# Designing a minibinder against a DUF3253 domain-containing protein

The target was a DUF3253 domain-containing protein from Betaproteobacteria, and the binder was a helical minibinder of 86 residues.

Target sequence: MDKQLVIAVAAQIRDYLSRRPHASDTAEGIHQWWICWDTTPEAISVTIAALEHLESKDLIAQWKSGNRMIWRRSVTRQSNGPALPDRMKTMGEI

Starting binder: VSDSIDDIFDFIYDFTDELMEYFLKKLLKRVDNIKDASDDELDRLATEVVKEIISQYSDDVDDEDLLIITDNLVGKFAKYIKRKLA

Computed backbone of the complex, before any changes:
């Protein structure tokens, strides 16, 4: 997996969240809508690797919403952002 | 009541062309020449349309929920519009 590509995709995801701090989506949604692909989209594994990279830095987190795994801004880093609604505050563990 | 908000998030995550075409039709009623719009103007117009539709859709969408829905939907709608105009 090309690390420079993964880092570039991670930067786009982080930039999207800086503009839309309440955004959340599945990995497929982020792949399709958050990232600007030049010609043909890369494999979704690139997007997943970018998300895991950001998760390792506590910049994004996974949540369960219904039957979906949703990625969104990490709750531990929301001190500079708007508060999350109650339904988005936990990883489905209430 | 809370079911309408959950339905909106289901649409956001399952995202369909039908929903985007509906929003696009509403946008085109406001603007005759969207092809000349800058990225910032598209974002503003997309935001206005999303807020209007969501406000009409549910009686129980408060300001906090509207902010979250807007953040989740406007980016997709703006990108959908760019794809249609390209």
């Amino acid at each position: 997996m090309d690390k420079q590509l993964v880092i570039a995709v991670a930067a786009q995801i982080r930039d999207y969240l800086s503009r839309r701090p309440h955004a959340s989506d599945t990995a497929e949604g982020i792949h399709q809508w958050w990232i600007c692909w030049d010609t043909t989209p890369e494999a979704i594994s690139v997007t997943i690797a970018a998300l895991e990279h950001l998760e390792s830095k506590d910049l994004i987190a996974q949540w369960k919403s219904g039957n979906r795994m949703i990625w969104r801004r990490s709750v531990t880093r929301q001190s500079n952002g708007p508060a999350l609604p109650d339904r988005m505050k936990t990883m489905g563990e209430i | 009541v809370s079911d309408s908000i959950d339905d909106i998030f289901d649409f956001i995550y399952d995202f369909t062309d039908e929903l985007m075409e509906y929003f696009l039709k509403k946008l085109l009623k406001r603007v005759d020449n969207i092809k000349d719009a800058s990225d910032d103007e598209l974002d503003r117009l997309a935001t206005e349309v999303v807020k209007e539709i969501i406000s009409q859709y549910s009686d129980d969408v408060d300001d906090e929920d509207l902010l979250i829905i807007t953040d989740n939907l406007v980016g997709k709608f703006a990108k959908y519009i760019k794809r249609k105009l390209a």

The site centred on the target's R20–T26 loop, with helical W33 and the strand residues R68 and I70 nearby. In the starting design, binder helix 1 faced target R68, I70 and R87, helix 2 reached R20, and helix 3 ran past H22 and W33.

All structures and outcomes here were computed from models of the interface, and none was measured. Each mutant was made from the current lead, the best design up to that point, and compared with it. Mutations always refer to the binder.

## 1. D6I+F9K+K76N

With D6I+F9K+K76N present, the binder's hold on the target was predicted to loosen greatly. In the lead, D6 and F9 on helix 1 met target R87 through a salt bridge and packing, respectively. K76 on helix 3 paired with target D25 and lay against W33. The mutant could not be placed reliably, so its contacts were unknown and no single mutation could be blamed.

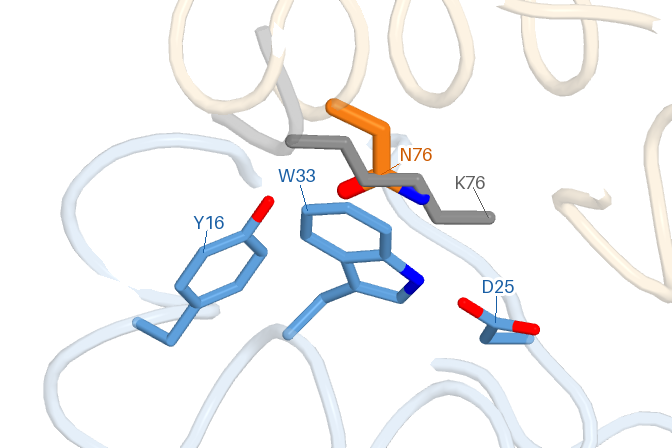
K76N near target Y16, D25 and W33, with the old side chain in gray, the new one in orange and target residues in blue. The close-ups each come from a single predicted structure, whose polar contacts are dashed; only those that persist from model to model count as bonds in the text.

## 2. V74A

The modelled complex with V74A was about as tight as the lead's. Both valine and alanine at this helix 3 position only grazed target R20, which probably explains the tolerance. Elsewhere, binder T47 gained a hydrogen bond to R20, while Y13 lost its bond to target S24 and I68 left target P85. Valine was kept.

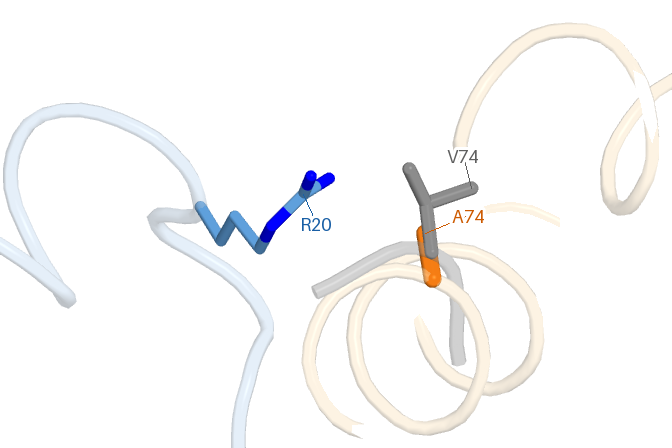
V74A beside target R20.

## 3. L67M+D71N+G75F

For L67M+D71N+G75F, predicted binding was far worse. On helix 3, L67 had rested on target H22, and D71 had packed against R20 and H22 while hydrogen-bonding to the H22 backbone. G75 had only brushed target Y16 and R20. No dependable pose emerged. Losing the aspartate's charge or crowding in a phenylalanine could each have contributed.

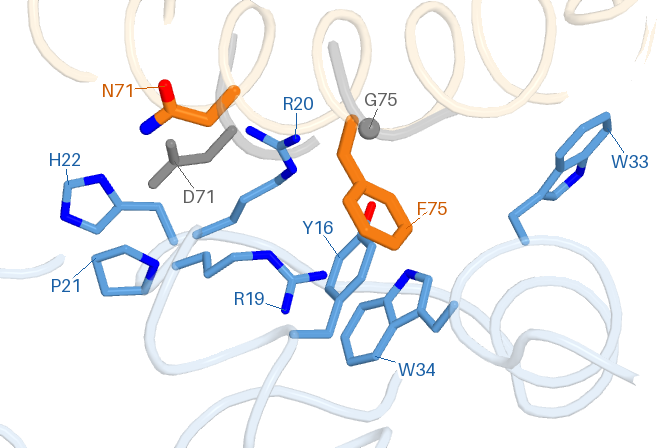
D71N and G75F overlaid on the earlier design's pose, with target Y16, R19, R20, P21, H22, W33 and W34.

## 4. Y13H+E64W+K79I

Y13H+E64W+K79I was compared with the lead, and its computed binding was worse. Y13 on helix 1 had hydrogen-bonded to target S24 and packed against D25, R68 and I70. On helix 3, E64 had touched target P85 and K79 had lain on W33. The shorter histidine may have lacked tyrosine's reach, but the mutant's placement was too uncertain to tell.

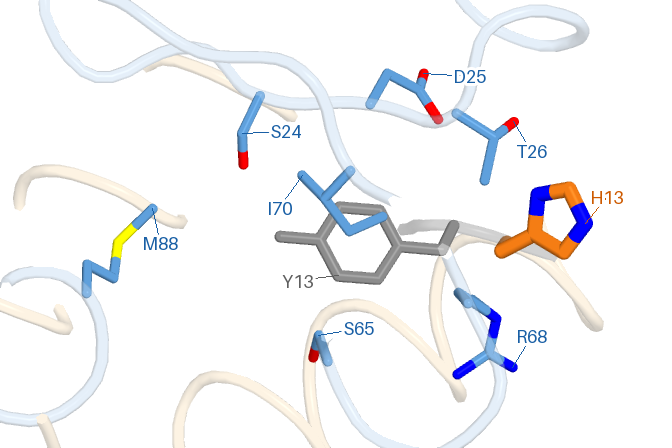
Y13H overlaid on the earlier design's pose, with target S24, D25, T26, S65, R68, I70 and M88.

## 5. K76L

The prediction for K76L was reduced binding. Leucine could not form the lysine's salt bridge to target D25, and the model gave no trustworthy view of whether it still reached W33. Its shorter, branched side chain may have fitted poorly against that ring, leaving nothing to offset the lost charge pair.

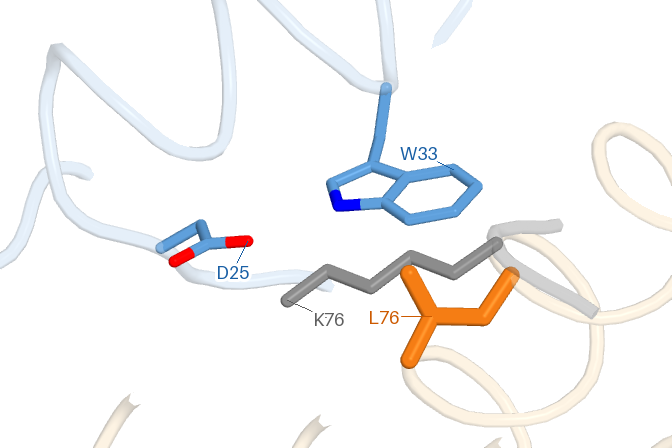
K76L near target D25 and W33.

## 6. L67F+I68V

With L67F+I68V in place, the binder's grip was expected to loosen. F67 stayed on target H22, as leucine had, but the smaller V68 gave up isoleucine's contacts with H22, P85 and M88. Binder D71 also lost its packing on R20 and H22 and its hydrogen bond to the H22 backbone. That indirect disturbance may have been the main cost.

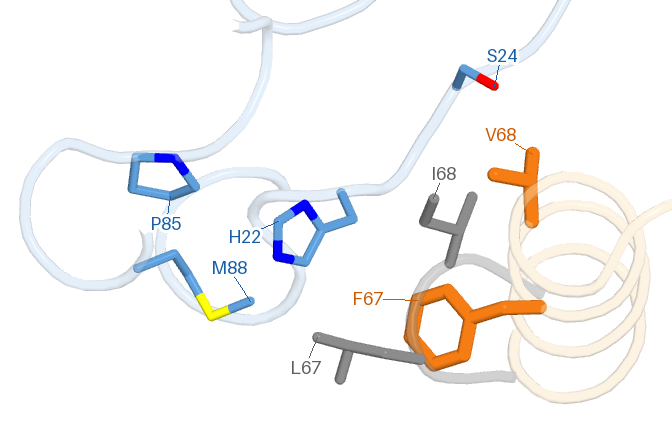
I68V and L67F with target H22, S24, P85 and M88.

## 7. D6K+L67K+I68T

The complex bearing D6K+L67K+I68T was predicted to be about as tight as the lead's. K6 lost the salt bridge to target R87, K67 still packed on H22, and T68 only skimmed H22. Binder N72 lost its bond to the H22 backbone but gained packing on S24, while D71 kept its contacts and added target A23.

Set beside mutant 6, this suggested that D71's contacts mattered more than those of I68. The lead was unchanged.

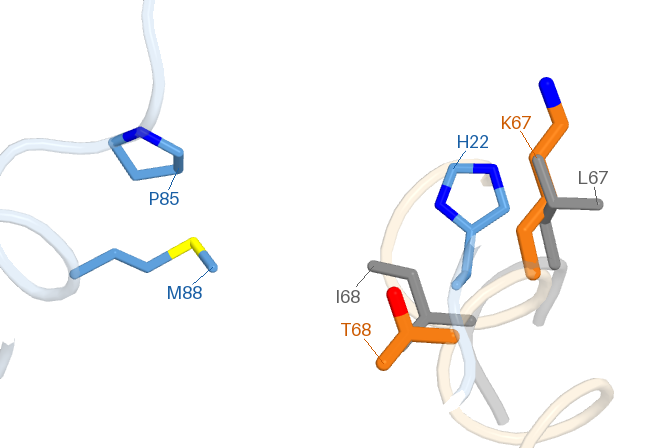
I68T and L67K with target H22, P85 and M88.

## 8. D6R+D39E+I68T

For D6R+D39E+I68T, the interface was computed to bind far worse. D6 had paired with target R87, I68 had packed on H22, P85 and M88, and D39 on helix 2 had no lasting partner. No reliable pose was found. Mutant 7 had tolerated both I68T and a positive charge at position 6, so the lead's contacts did not explain this drop.

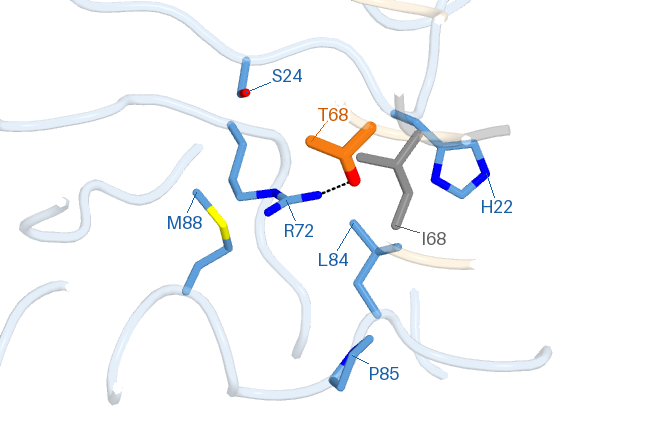
I68T with target H22, S24, R72, L84, P85 and M88.

## 9. F15A

F15A was assessed against the lead, and its predicted binding was roughly equivalent. F15 on helix 1 had touched target W33, and alanine did not. Binder K76, K79, Y80 and R83 still packed there, which may have made the phenylalanine dispensable. The mutation was not carried forward.

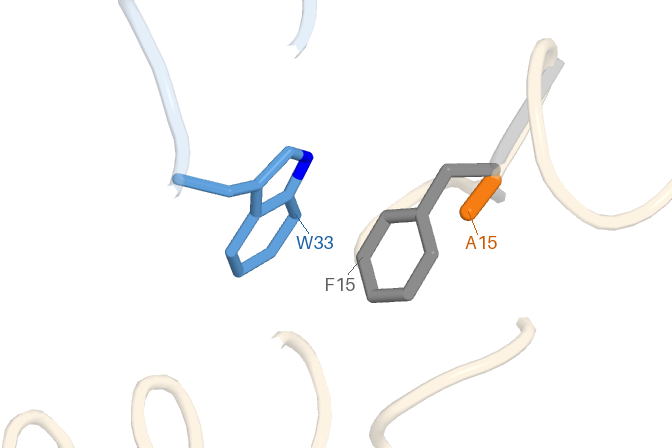
F15A beside target W33.

## 10. M20L+F77L+K79M

For M20L+F77L+K79M, the predicted call was enhanced binding. L20 on helix 1 reached target W33, with which methionine had made no steady contact. On helix 3, M79 kept the lysine's packing on W33 and extended it to C36, while position 77 stayed off the target. Binder D71 gained target A23, I68 left P85, and N72 lost its bond to the H22 backbone.

More nonpolar surface around the tryptophan was a plausible cause, though no mutation was isolated. All three entered the current lead.

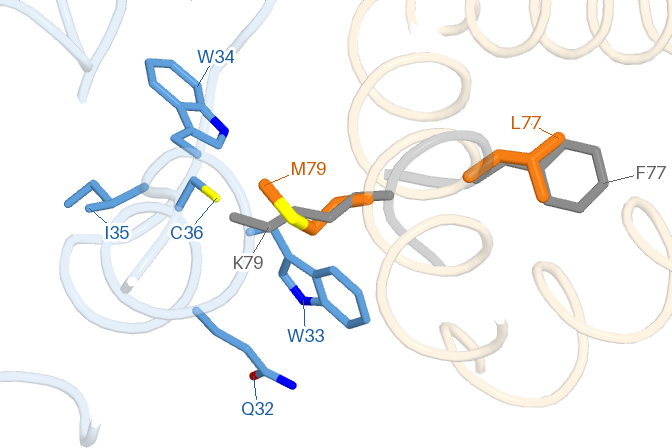
K79M and F77L with target Q32, W33, W34, I35 and C36.

## 11. K76M

With K76M present, the binder's hold was predicted to tighten. Methionine gave up the salt bridge to target D25 but stayed on W33, and the pose shifted. Binder Y13 now hydrogen-bonded to D25, F9 replaced Y13 against target I70, and D6 replaced D14 in a salt bridge to R68. N72 lost its packing on target A23.

Since leucine had fared worse here, being nonpolar seemed insufficient. Methionine's unbranched, lysine-like shape may have suited W33 better, although the two were tested on different leads. K76M joined the current lead.

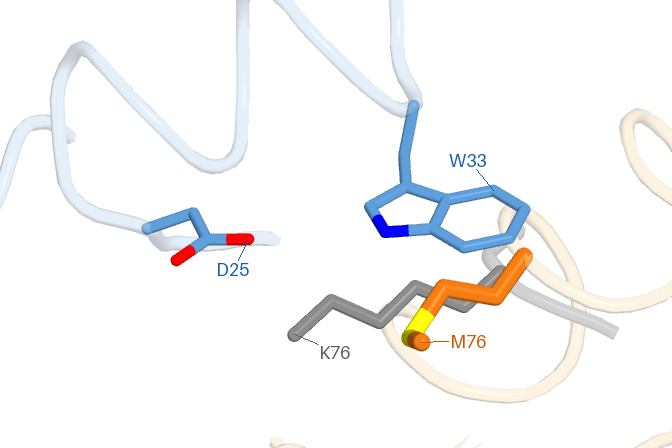
K76M near target D25 and W33.

## 12. D6H+L67A+M79R

The complex with D6H+L67A+M79R was modelled as looser than the lead's. H6 lost the aspartate's packing and hydrogen bond with target S65, and made only a hydrogen bond to R68 in place of the salt bridge. A67 still touched target H22. R79 kept the packing on W33 and C36 and added bonds to the W33 and W34 backbone, and binder R83 settled against W33.

The added contacts evidently did not compensate. The lost charge pair, or a charge returning beside W33, may have outweighed them.

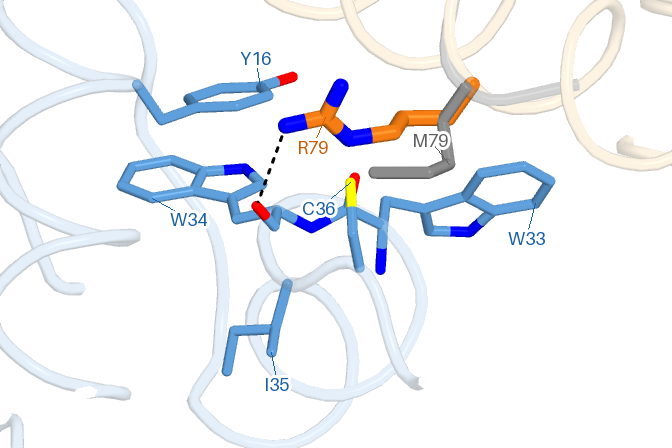
M79R with target Y16, W33, W34, I35 and C36.

## 13. D6T+D39F+D71V

For D6T+D39F+D71V, predicted binding was worse. T6 hydrogen-bonded to the side chain and backbone of target S65 but lost the R68 salt bridge. F39 packed on target R19, which aspartate had only grazed. V71 kept H22 and A23 but lost R20 and the H22 backbone bond. Binder L67 left H22, and R83 gained W33. Removing acidic groups from an arginine-rich surface probably cost more than the new packing returned.

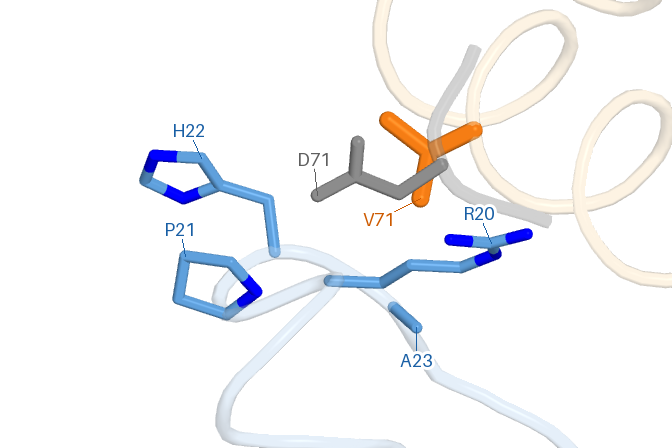
D71V with target R20, P21, H22 and A23.

## 14. Y13S+N72L+R83M

Y13S+N72L+R83M was weighed against the lead, and its modelled binding was far worse. Binder Y13 had hydrogen-bonded to target D25, N72 to the S24 backbone, and R83 to the Q32 backbone. Serine is much shorter than tyrosine, and the leucine and methionine side chains cannot donate such bonds. Those losses may explain why no credible pose appeared, but they could not be separated.

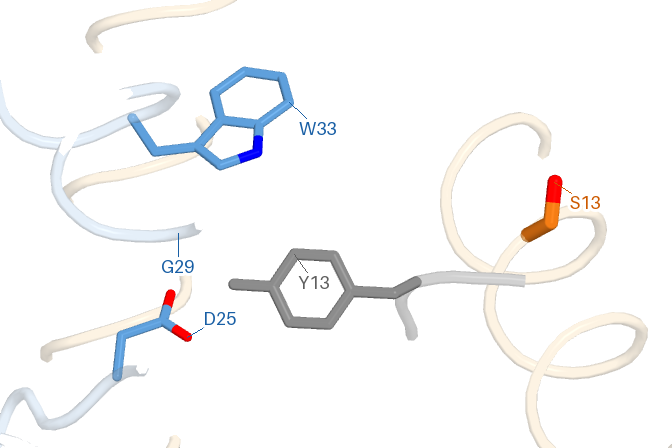
Y13S overlaid on the earlier design's pose, with target D25, G29 and W33.

## 15. V1L+D71W

The prediction for V1L+D71W was sharply reduced binding. At the binder's N-terminus, L1 lost the valine's contact with target W63. W71 touched only H22, giving up R20, A23 and the backbone hydrogen bond, although binder R83 gained packing on W33. A bulky, uncharged ring seemed a poor match for the loop where aspartate had nestled.

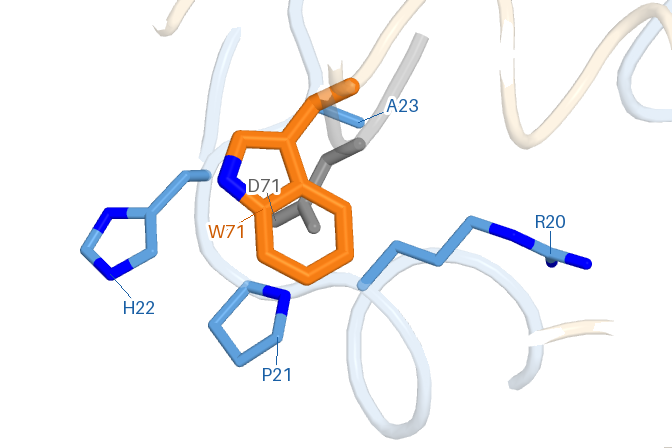
D71W with target R20, P21, H22 and A23.

## 16. D71N

With D71N alone, the binder's hold was expected to loosen greatly. Asparagine kept the packing and backbone hydrogen bond at target H22 but lost R20 and A23, and binder L67 slipped off H22. New contacts from binder D6 to target G66, N67 and R68 did not make up for this.

The two side chains are nearly the same size, so the negative charge near target R20 and R19 probably mattered, even without a modelled salt bridge. That reading also fitted the valine and tryptophan mutants and mutant 3.

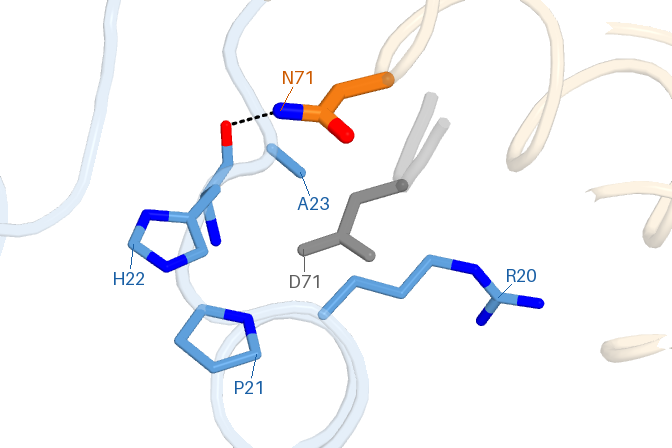
D71N with target R20, P21, H22 and A23.

## 17. F9R+D17E

The complex bearing F9R+D17E was predicted to be far tighter than the lead's. R9 on helix 1 kept the phenylalanine's packing on target I70 and added hydrogen bonds to the side chain and backbone of S24, despite lying near the like-charged R68. Position 17 had no steady target contact before or after.

Arginine's long stem and hydrogen-bonding tip offered the likeliest explanation, though F9R was never tested alone. Positive charge by itself might not suffice, since lysine here was part of the much poorer mutant 1. Both mutations were kept.

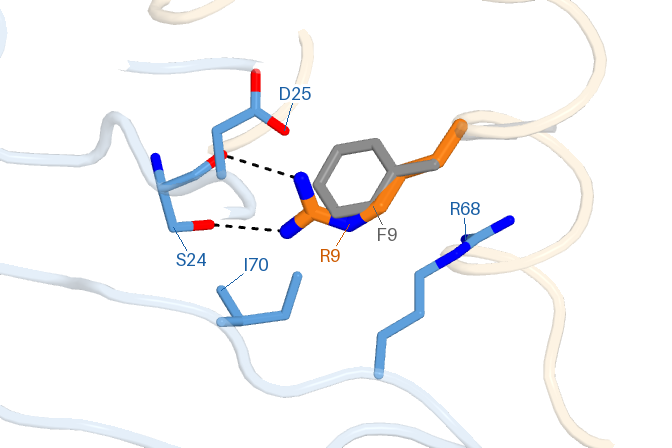
F9R with target S24, D25, R68 and I70.

## The final design

Mutant 17 was the best overall, carrying F9R+D17E+M20L+K76M+F77L+K79M relative to the start. Its predicted binding was far better than the starting design's, and its interface was modelled with confidence.

Final binder: VSDSIDDIRDFIYDFTEELLEYFLKKLLKRVDNIKDASDDELDRLATEVVKEIISQYSDDVDDEDLLIITDNLVGMLAMYIKRKLA

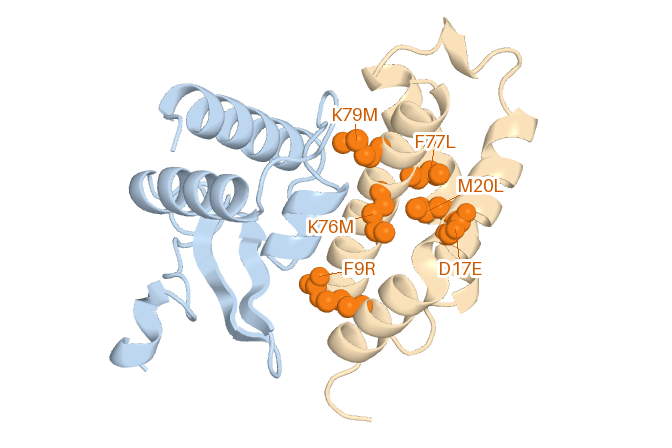
The final complex, with the target in pale blue, the binder in pale orange and side chains that differ from the start as orange spheres.

## What the predictions favored

Around target W33, the predictions favored a largely nonpolar cradle of binder T16, L20, M76, M79 and Y80, with M79 also reaching I35 and C36. Methionine at 76 was the only improvement traced to a single mutation.

Along the target's R20–D25 stretch, they favored aspartate at binder position 71, with L67 and V74 packing nearby. The best design also had hydrogen-bond donors reaching target S24 (R9 and N72), D25 (Y13) and the Q32 backbone (R83). Its acidic residues met the target's arginines: D10 paired with R68, D40 with R19, and D43 with R19 and R20. Binder D6 bonded to target S65 and G66.

The clearest thing to avoid was replacing D71, even with asparagine. Leucine at 76 was also disfavored, as were combinations that removed Y13 or the donors at 72 and 83. Alanine at 15 or 74 made little predicted difference in the starting design, and extra contacts did not help when they came with the loss of well-placed acidic groups.